# Residue Replacements in a Minibinder for the Vairimorpha Exosome Complex Exonuclease

The target was the exosome complex exonuclease from Vairimorpha.

Target sequence: MNKIETTLGIIHKSKGSALYKCADTSVLCTVDFNNRHEQSKIEEYDKLSIDIKFRNINNKSYDEYYSTLIKSVLKKCILNIDICKSVYINLIVDSTSSNTLWCSINALFLGLIECGIPLEYSLYASTSFTNKEDVFLYDKTGKLIWYHGFCNIKSINMDSVYEFYKYVKEVQDFTIKKNLTI

Starting binder sequence: MSEKIKREVEIGDDEVEIRFYDEDDNEELIVTFFLNGFDPDELDVEELADAFQEEIEKGLEERRKQ

Folding the sequences together gives this model.
């Protein structure tokens, strides 16, 4: 089993940050908010704005695809969280593998937790480790809430996916507790 | 039993999306497949939806046993 390594708070200027590593994939995530007063002058007040910059330093061909997909995850899975500001997310990735997407999503949620999103909204991305970048997004209770992929689920070992989710959750929950800000 | 799962399928140009709801219209799961130029008619969307519905129903059963 590939070891997951995580670090919170490594970019002091950002409201939240996380470094997430697994195998040959490394993801640095920063999360920042704009001043709401100034944002209201520019972008119709009362609207939440999410801006994601995704950059894989090894292969930039899919940066817009990953940015769009991750933005969709946030909108679909976090819209019921009261975020009243413009959110700027920067994902800097060093990856040559199919681990890019699930690592990036996990790094993102760790960054969001550090910046003040309540722990009950923690989400955990698991994978079947196929070459097609499947992502299985679970909540803290073990409920599958989002899937993205290219495969028929009947060909996937769902028990293996759930066991990996448990490992991901164990590592990330320990990381959050160690940070002492939670 | 009052645990009937409803679903909606949306087939777009680049994406197939399947949303599952409980009886009260709360979202249980969202499934997306990026087609990436793949013809959606080559997917058996109803078979895929059935497979994910089975996973949802297994999860509901496990939660009730707790």
């Amino acid at each position: 089993m590939n070891k997951i390594e995580t670090t919170l708070g490594i970019i002091h200027k950002s409201k939240g940050s996380a470094l997430y590593k697994c195998a040959d994939t490394s993801v640095l995530c920063t999360v920042d908010f704009n001043n709401r007063h100034e944002q209201s002058k520019i972008e119709e007040y009362d609207k939440l704005s999410i801006d994601i910059k995704f950059r894989n330093i090894n292969n930039k061909s899919y940066d817009e695809y990953y940015s769009t997909l991750i933005k969709s995850v946030l909108k679909k899975c976090i819209l019921n969280i009261d975020i009243c500001k413009s959110v700027y997310i920067n994902l800097i990735v060093d990856s040559t593998s199919s681990n890019t997407l699930w690592c990036s999503i996990n790094a993102l949620f760790l960054g969001l937790i550090e910046c003040g999103i309540p722990l009950e909204y923690s989400l955990y991305a698991s994978t079947s480790f196929t070459n097609k970048e499947d992502v299985f997004l679970y909540d803290k209770t073990g409920k599958l809430i989002w899937y993205h992929g290219f495969c028929n689920i009947k060909s996937i070992n769902m028990d293996s996916v759930y066991e990996f989710y448990k490992y991901v959750k164990e590592v990330q929950d320990f990381t959050i507790k160690k940070n002492l800000t939670i | 039993m009052s645990e009937k799962i409803k679903r909606e399928v949306e087939i777009g140009d680049d994406e197939v999306e399947i949303r599952f709801y409980d009886e009260d219209d709360n979202e249980e799961l969202i499934v997306t497949f990026f087609l990436n130029g793949f013809d959606p008619d080559e997917l058996d969307v109803e078979e895929l939806a059935d497979a994910f519905q089975e996973e949802i129903e297994k999860g509901l059963e496990e939660r009730r046993k707790q």

No laboratory measurements informed this account; the structures and the binding effects alike are computational predictions.

## 1. Glu15→Ala and Phe34→Ala

The first design combined two replacements in the binder: Glu15→Ala in its second strand and Phe34→Ala in its third. The starting binder had no dependable modelled placement on the target, so the contacts of the old residues could not be stated.

With both replacements, the predicted association with the target seemed to improve, and this design became the incumbent. Ala34 now packed against target Tyr65 and Phe150, and its backbone hydrogen-bonded with Gly149 and Cys151. Ala15 had no lasting contact. The smaller side chain at 34 may have fitted better beside those aromatic residues, although the two replacements were not separated.

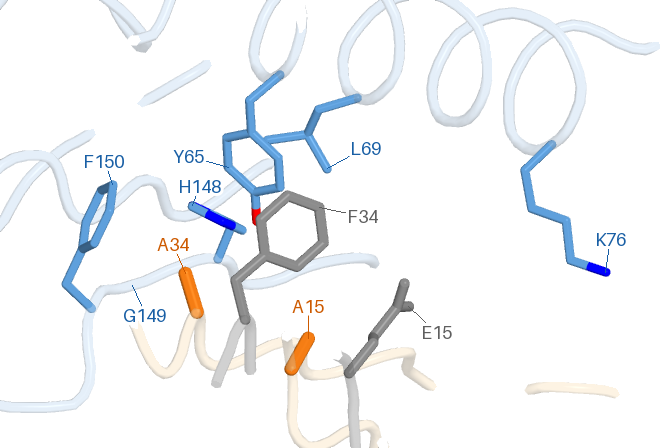
Close-up of Phe34→Ala and Glu15→Ala, with the old side chains in gray, the new ones in orange and target residues, including Tyr65, Gly149 and Phe150, in blue. Throughout, dashed lines are the polar contacts of just the one model drawn; the text goes by what most predictions agree on, which may be fewer bonds.

## 2. Ala15→Ser and Thr32→His

Ala15→Ser revisited a position without steady target contact. Thr32→His changed a third-strand residue that packed on target His148 while its backbone hydrogen-bonded with Tyr147 and Gly149.

The binder carrying both replacements was predicted to be on par with the incumbent, which was retained. His32 kept every contact that Thr32 had made, and Ser15 still touched nothing consistently. Backbone hydrogen bonds do not depend directly on side-chain identity, which may be why the exchange at 32 was tolerated.

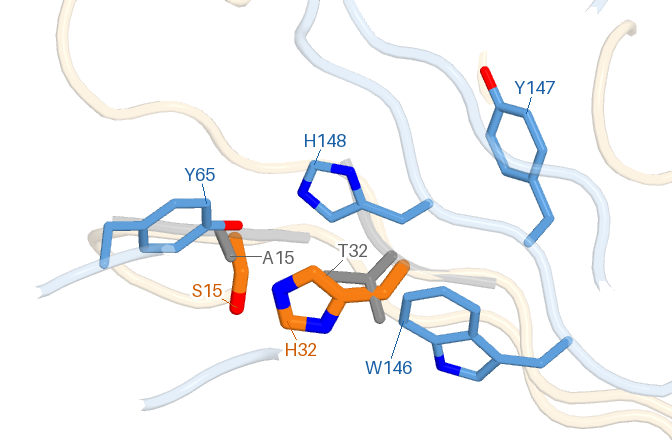
Close-up of Thr32→His and Ala15→Ser, with target residues Tyr65, Trp146, Tyr147 and His148.

## 3. Ala34→Phe, Leu43→Pro and Arg63→Gln

Ala34→Phe restored the starting residue at a position that packed on target Tyr65 and Phe150. Leu43→Pro altered a loop residue resting on Cys151, and Arg63→Gln altered a residue late in the first helix that made only marginal contact with Lys143.

Modeling suggested that, upon these replacements, the binder lost a great deal of its affinity for the target. The incumbent stayed in place. No reliable placement emerged, so new contacts could not be described. The bulk of Phe34 is a plausible cause, since the starting binder shared both that residue and the lack of a dependable placement, but Pro43 and Gln63 may have contributed.

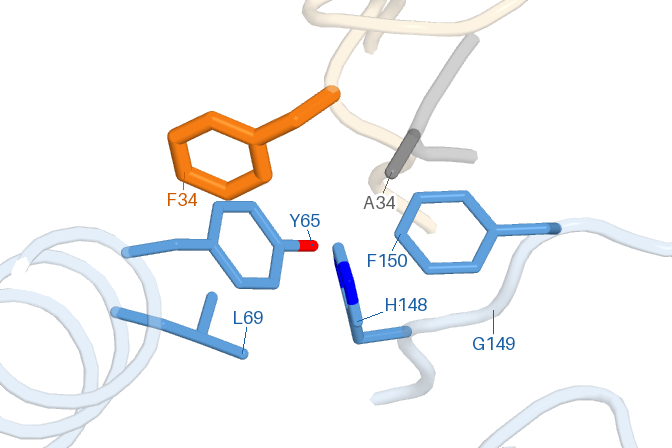
Close-up of Ala34→Phe, with target residues Tyr65, Leu69, His148, Gly149 and Phe150.

## 4. Val31→Ala, Thr32→His and Ala51→Phe

Val31→Ala shortened a third-strand side chain that packed on target Tyr147. Thr32→His was tried again, at the position packing on His148. Ala51→Phe enlarged a residue in the first helix that had no steady target contact.

The predicted binding outlook for the three together was strongly positive, and this design became the incumbent. Phe51 now packed on Ile153, Ile156 and Met158, while Ala31 kept Tyr147 and His32 kept its earlier contacts. Binder Arg63 also packed on Lys143. The new nonpolar contacts of Phe51 offer a likely reason, but the gain cannot be assigned to one replacement.

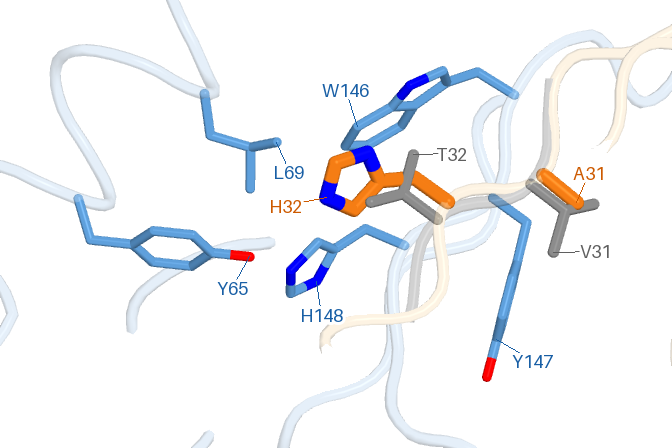
Close-up of Thr32→His and Val31→Ala, with target residues Tyr65, Leu69, Trp146, Tyr147 and His148.

## 5. Arg19→Lys, Leu29→Val and Glu55→Asp

Arg19→Lys exchanged one positive residue for another in the second strand, where Arg19 lay near the like-charged target Lys76. Leu29→Val shortened a third-strand side chain packed on Leu144, Ile145 and Trp146. Glu55→Asp shortened a helix residue packed on Met158.

Introduced together, these replacements were predicted to be a severe setback for binding, and the incumbent was kept. Val29 no longer reached Trp146, and the salt bridge between binder Glu28 and target Lys143 disappeared. Asp55 still packed on Met158. The shorter side chain at 29 may have cost useful nonpolar contact, though the three changes were not tested apart.

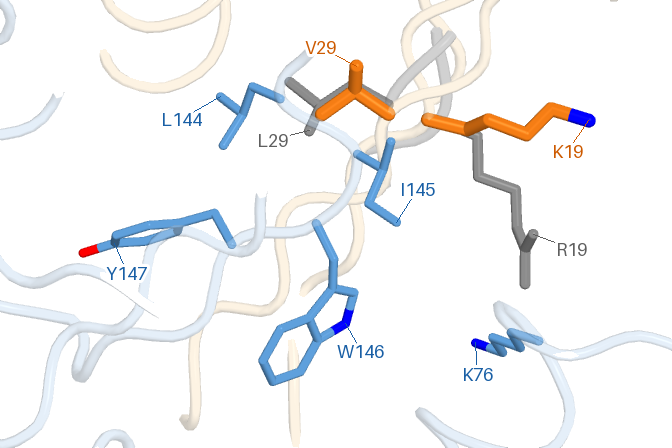
Close-up of Leu29→Val and Arg19→Lys, with target residues Lys76, Leu144, Ile145, Trp146 and Tyr147.

## 6. Val45→Ile and Arg63→Glu

Val45→Ile added a little bulk in the first helix, at a position without steady target contact. Arg63→Glu reversed the charge of a residue that packed on target Lys143.

With these replacements, the predicted association with the target seemed to hold, and the incumbent was not displaced. Glu63 made no steady contact with the target, and neither did Ile45. The packing of Arg63 on Lys143 therefore appeared dispensable, perhaps because bringing two positive charges together offered little benefit.

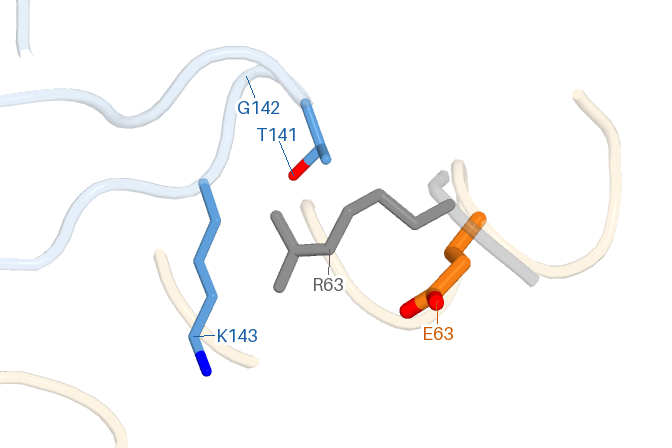
Close-up of Arg63→Glu, with target residues Thr141, Gly142 and Lys143.

## 7. Leu29→Thr, Ala34→Gly and Phe52→Tyr

Leu29→Thr placed a polar side chain where leucine packed on target Leu144, Ile145 and Trp146. Ala34→Gly removed the small side chain packed on Phe150. Phe52→Tyr added a hydroxyl to a helix residue that packed on Phe136, Leu144 and Tyr147.

The binder carrying all three was strongly disfavored in the predictions relative to the incumbent, which remained. Its placement on the target was too uncertain for contacts to be read. Thr29 may have weakened a largely nonpolar contact area, but the other two replacements could equally have mattered.

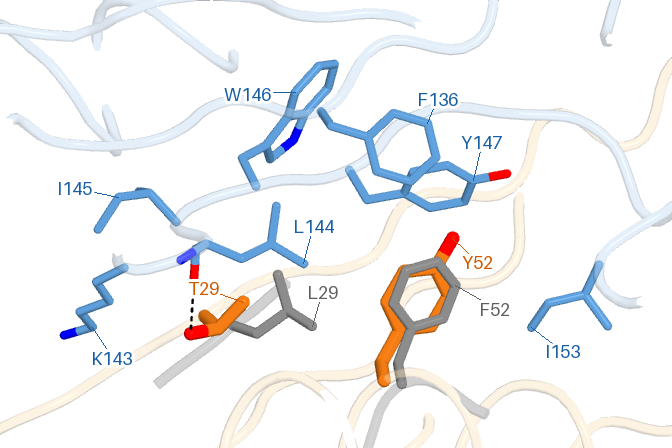
Close-up of Leu29→Thr and Phe52→Tyr, with target residues including Phe136, Leu144, Trp146 and Tyr147.

## 8. Leu29→Asn, Asn36→Ser and Glu55→Tyr

Leu29→Asn again put a polar residue against target Leu144, Ile145 and Trp146. Asn36→Ser shortened a loop side chain that packed on Phe150, and Glu55→Tyr put an aromatic ring in place of the helix residue packed on Met158.

Modeling suggested that, upon these replacements, the binder lost much of its affinity for the target. The incumbent was unchanged. Once more, no trustworthy arrangement was available for comparing contacts. The polarity of Asn29 is one possible reason, but its effect was not isolated.

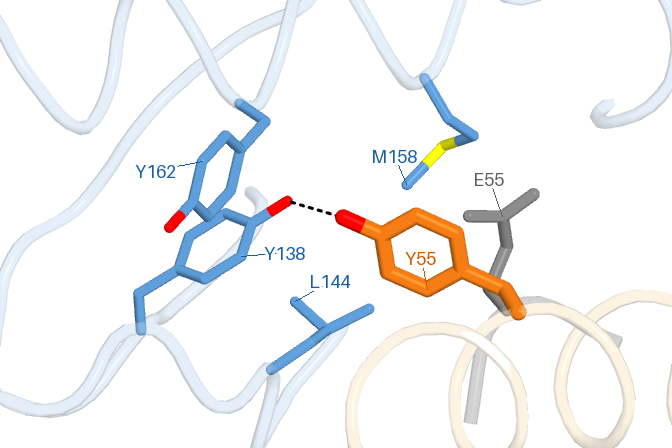
Close-up of Glu55→Tyr, with target residues Tyr138, Leu144, Met158 and Tyr162.

## 9. Glu47→Met, Phe52→Trp and Glu55→Met

All three replacements lay in the first helix. Glu47→Met changed a residue with only fleeting contact to target Ile153 and Lys154. Phe52→Trp enlarged the ring packed on Phe136, Leu144 and Tyr147, and Glu55→Met exchanged a charged residue for a nonpolar one beside Met158.

The predicted binding outlook was strongly negative, so the incumbent carried on. The model gave no secure position from which to read new contacts. Trp52 may have been too large for the space occupied by phenylalanine, but the combination leaves the cause open.

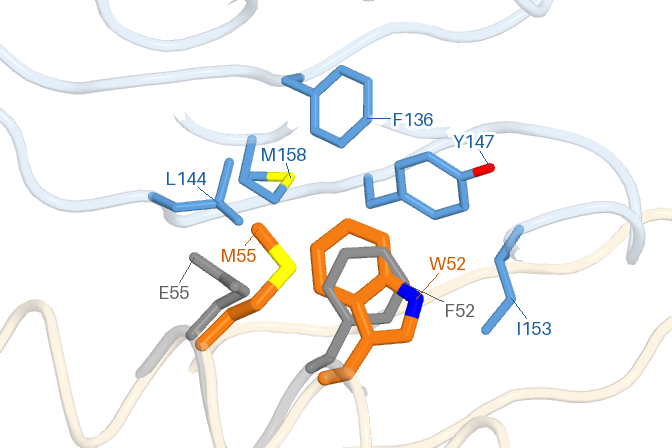
Close-up of Phe52→Trp and Glu55→Met, with the variant laid onto the earlier design's pose and target residues Phe136, Leu144, Tyr147, Ile153 and Met158.

## 10. Glu17→Phe and Ile30→Val

Glu17→Phe replaced a second-strand residue that formed a salt bridge with target Lys76. Ile30→Val trimmed a third-strand side chain that packed on Lys76 and Trp146, while its backbone hydrogen-bonded with Ile145 and Tyr147.

Introduced into this binder, the pair was predicted to be a neutral change for binding, and the incumbent stayed. Phe17 found no steady contact. Val30 lost Lys76 but kept Trp146 and both backbone partners. Valine's similar nonpolar character may explain the tolerance at 30; the salt bridge from Glu17 did not appear essential.

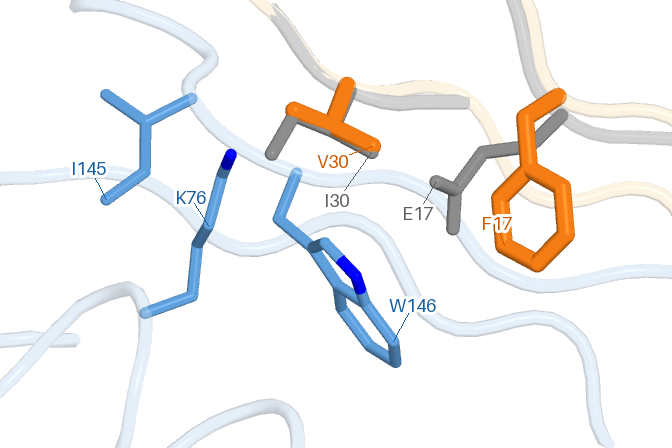
Close-up of Ile30→Val and Glu17→Phe, with target residues Lys76, Ile145 and Trp146.

## 11. Leu29→Met, Phe38→Ala and Asp41→Ser

Leu29→Met exchanged one nonpolar side chain for another against target Leu144, Ile145 and Trp146. Phe38→Ala and Asp41→Ser changed loop residues that had no steady contact with the target.

With these replacements, the predicted association with the target seemed to improve, and the design became the incumbent. Met29 kept all three earlier contacts and added Tyr147, while Ala38 and Ser41 remained without steady contact. Methionine's longer, flexible side chain may have helped, but the loop changes could also have contributed.

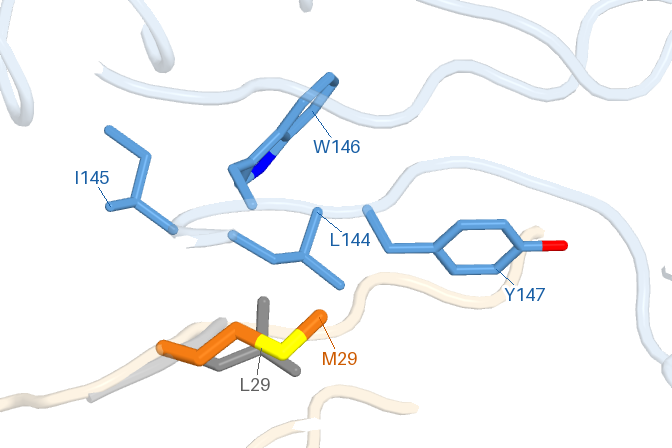
Close-up of Leu29→Met, with target residues Leu144, Ile145, Trp146 and Tyr147.

## 12. Ile30→Val, Phe52→Tyr and Glu55→Arg

Ile30→Val was repeated at the strand position packed on target Lys76 and Trp146. Phe52→Tyr again altered the helix ring that packed on Phe136, Leu144 and Tyr147, and Glu55→Arg reversed the charge next to Met158.

The binder with these three replacements was predicted to fall far below the incumbent, which was retained. Tyr52 lost Phe136, whereas Arg55 still packed on Met158. Since Ile30→Val had been tolerated in another pairing, suspicion falls more on the helix changes. The added polarity of Tyr52 may have suited its nonpolar surroundings poorly.

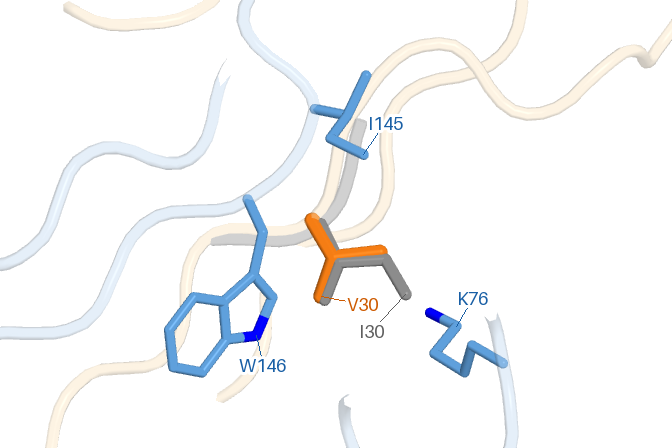
Close-up of Ile30→Val, with target residues Lys76, Ile145 and Trp146.

## 13. Glu28→Asp, Ile30→Trp and Phe33→Val

Glu28→Asp shortened an acidic side chain that formed a salt bridge with target Lys143. Ile30→Trp greatly enlarged the residue packed on Lys76 and Trp146. Phe33→Val reduced a third-strand side chain packed on Tyr147 and Cys151.

Modeling suggested that, upon these replacements, the binder lost affinity for the target, and the incumbent was kept. Yet Asp28 preserved its salt bridge, Trp30 added contacts with Ser72 and Val73, and Val33 added Ile153. The contacts do not clearly explain the decline, showing that more contacts need not mean stronger predicted binding.

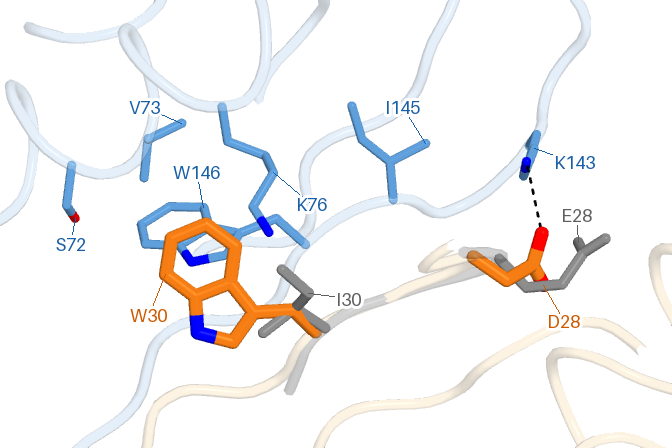
Close-up of Ile30→Trp and Glu28→Asp, with target residues including Ser72, Lys76, Lys143 and Trp146.

## 14. Ala31→Glu, Phe33→Met and Phe51→Tyr

Ala31→Glu introduced a negative charge where alanine packed on target Tyr147. Phe33→Met replaced the ring packed on Tyr147 and Cys151, and Phe51→Tyr added a hydroxyl to the helix residue packed on Ile153, Ile156 and Met158.

The predicted binding outlook was strongly negative, leaving the incumbent in place. The modelled complex was too uncertain to assign contacts. A charge at 31, where a small nonpolar residue had packed, may have been unfavorable, though the other replacements remain possible causes.

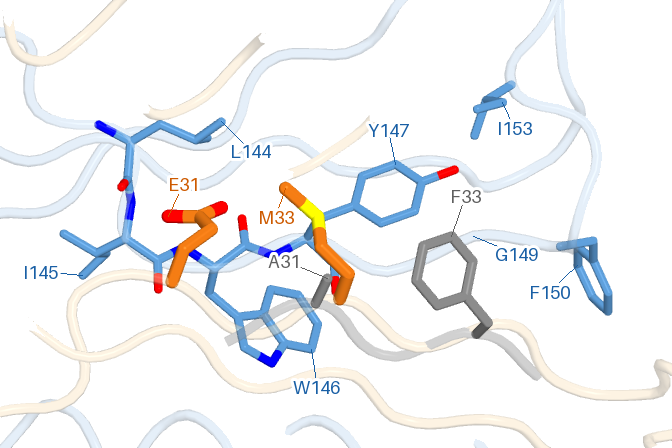
Close-up of Phe33→Met and Ala31→Glu, with the variant laid onto the earlier design's pose and target residues including Tyr147, Phe150 and Ile153.

## 15. Ile30→Pro, Glu47→Tyr and Phe51→Met

Ile30→Pro changed the strand residue that packed on target Lys76 and Trp146 and whose backbone bonded with Ile145 and Tyr147. Glu47→Tyr changed a helix residue grazing Ile153 and Lys154, and Phe51→Met replaced the ring packed on Ile153, Ile156 and Met158.

Introduced together, they were predicted to be a severe setback for binding, and the incumbent remained. Pro30 kept only the backbone bond with Tyr147. Tyr47 gained packing on Ser155 and a side-chain hydrogen bond to the backbone of Ile156, while Met51 lost Ile153. Proline's limited capacity for backbone hydrogen bonding is a likely contributor.

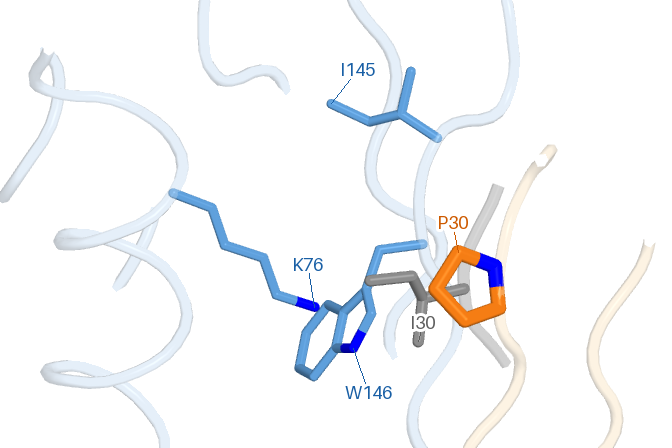
Close-up of Ile30→Pro, with target residues Lys76, Ile145 and Trp146.

## 16. Met29→Leu and Asn36→Gln

Met29→Leu restored the earlier side chain at a position packed on target Leu144, Ile145, Trp146 and Tyr147. Asn36→Gln lengthened the polar loop residue packed on Phe150.

With both replacements, the predicted association with the target seemed to hold, and the incumbent was not replaced. Leu29 gave up Tyr147 but kept the other three contacts, and Gln36 still packed on Phe150. Leucine and methionine are both sizeable and nonpolar, which may make them nearly interchangeable here.

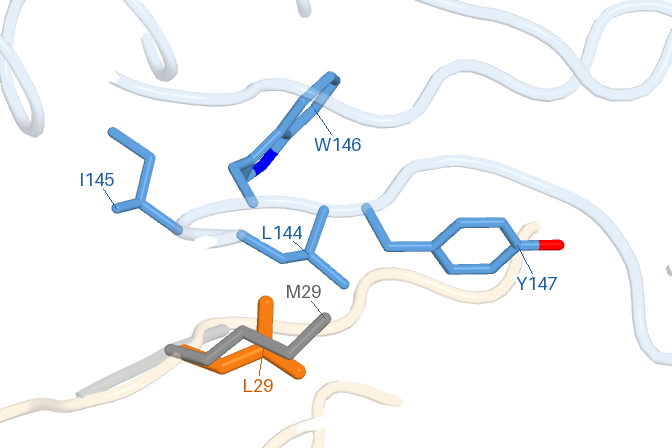
Close-up of Met29→Leu, with target residues Leu144, Ile145, Trp146 and Tyr147.

## 17. Ile30→Tyr, Phe33→Gln and Ala34→Lys

Ile30→Tyr placed a polar aromatic residue against target Lys76 and Trp146. Phe33→Gln replaced the ring packed on Tyr147 and Cys151, and Ala34→Lys put a long, charged side chain beside Phe150.

The binder carrying these replacements was strongly disfavored in the predictions relative to the incumbent, which was kept. Tyr30 lost Lys76 but held Trp146. Gln33 formed hydrogen bonds to Tyr147 and to the backbone of Gly149 and Cys151, and Lys34 still packed on Phe150. The size and charge of Lys34 may have suited this site poorly, but its effect was not isolated.

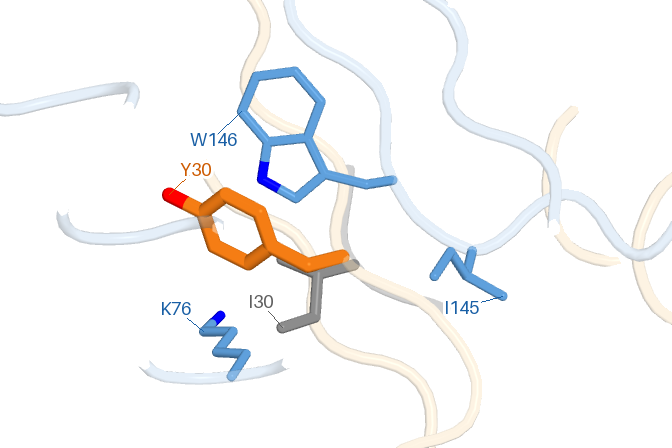
Close-up of Ile30→Tyr, with target residues Lys76, Ile145 and Trp146.

## Final design

The best design was the one that introduced Met29, Ala38 and Ser41, on top of the earlier Ala15, Ala31, His32, Ala34 and Phe51. Its predicted binding was far better than that of the starting binder, and its modelled placement was confident.

Final binder sequence: MSEKIKREVEIGDDAVEIRFYDEDDNEEMIAHFALNGADPSELDVEELADFFQEEIEKGLEERRKQ

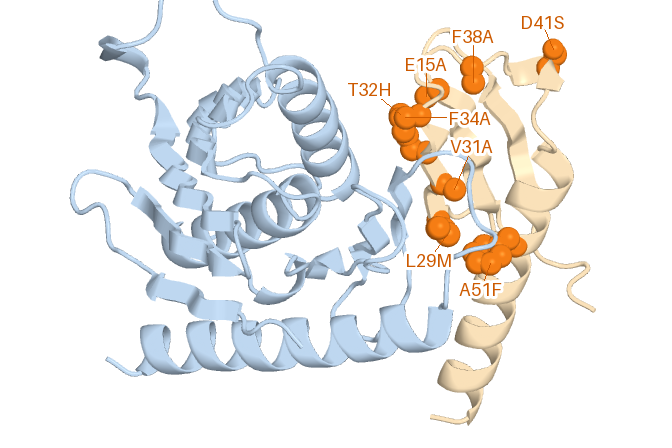
The whole final complex, with the target in pale blue, the binder in pale orange and the side chains that differ from the start as orange spheres.

## What this target wants from a binder

The predictions favor a third strand that pairs with target residues 145 to 149 through its backbone and presents mostly nonpolar side chains. Position 29 favors leucine or methionine against Leu144, Ile145 and Trp146; designs with valine, threonine or asparagine there all fared far worse, always alongside other changes. Position 30 accepts isoleucine, and valine was tolerated once, while proline, tryptophan and tyrosine appeared only in weaker designs. Small alanines at 31 and 34 suit the surfaces of Tyr147 and Phe150, and phenylalanine at 33 is the safest choice.

On the first helix, the predictions favor phenylalanine at 51, facing Ile153, Ile156 and Met158, and at 52, facing Phe136, Leu144 and Tyr147. Tyrosine at either position, methionine at 51 and tryptophan at 52 occurred only in much weaker combinations. Glutamate at 55 is best left alone, since every design that changed it declined sharply, although never by that change alone.

Charged contacts at the edge look less decisive. Losing the Glu17 salt bridge with Lys76, or the Arg63 contact with Lys143, was tolerated in neutral designs. Glu28 pairs sensibly with Lys143, but its importance was not isolated. Above all, the predictions advise against polar or charged groups within the nonpolar contacts, bulky side chains at 34, and proline in the pairing strand.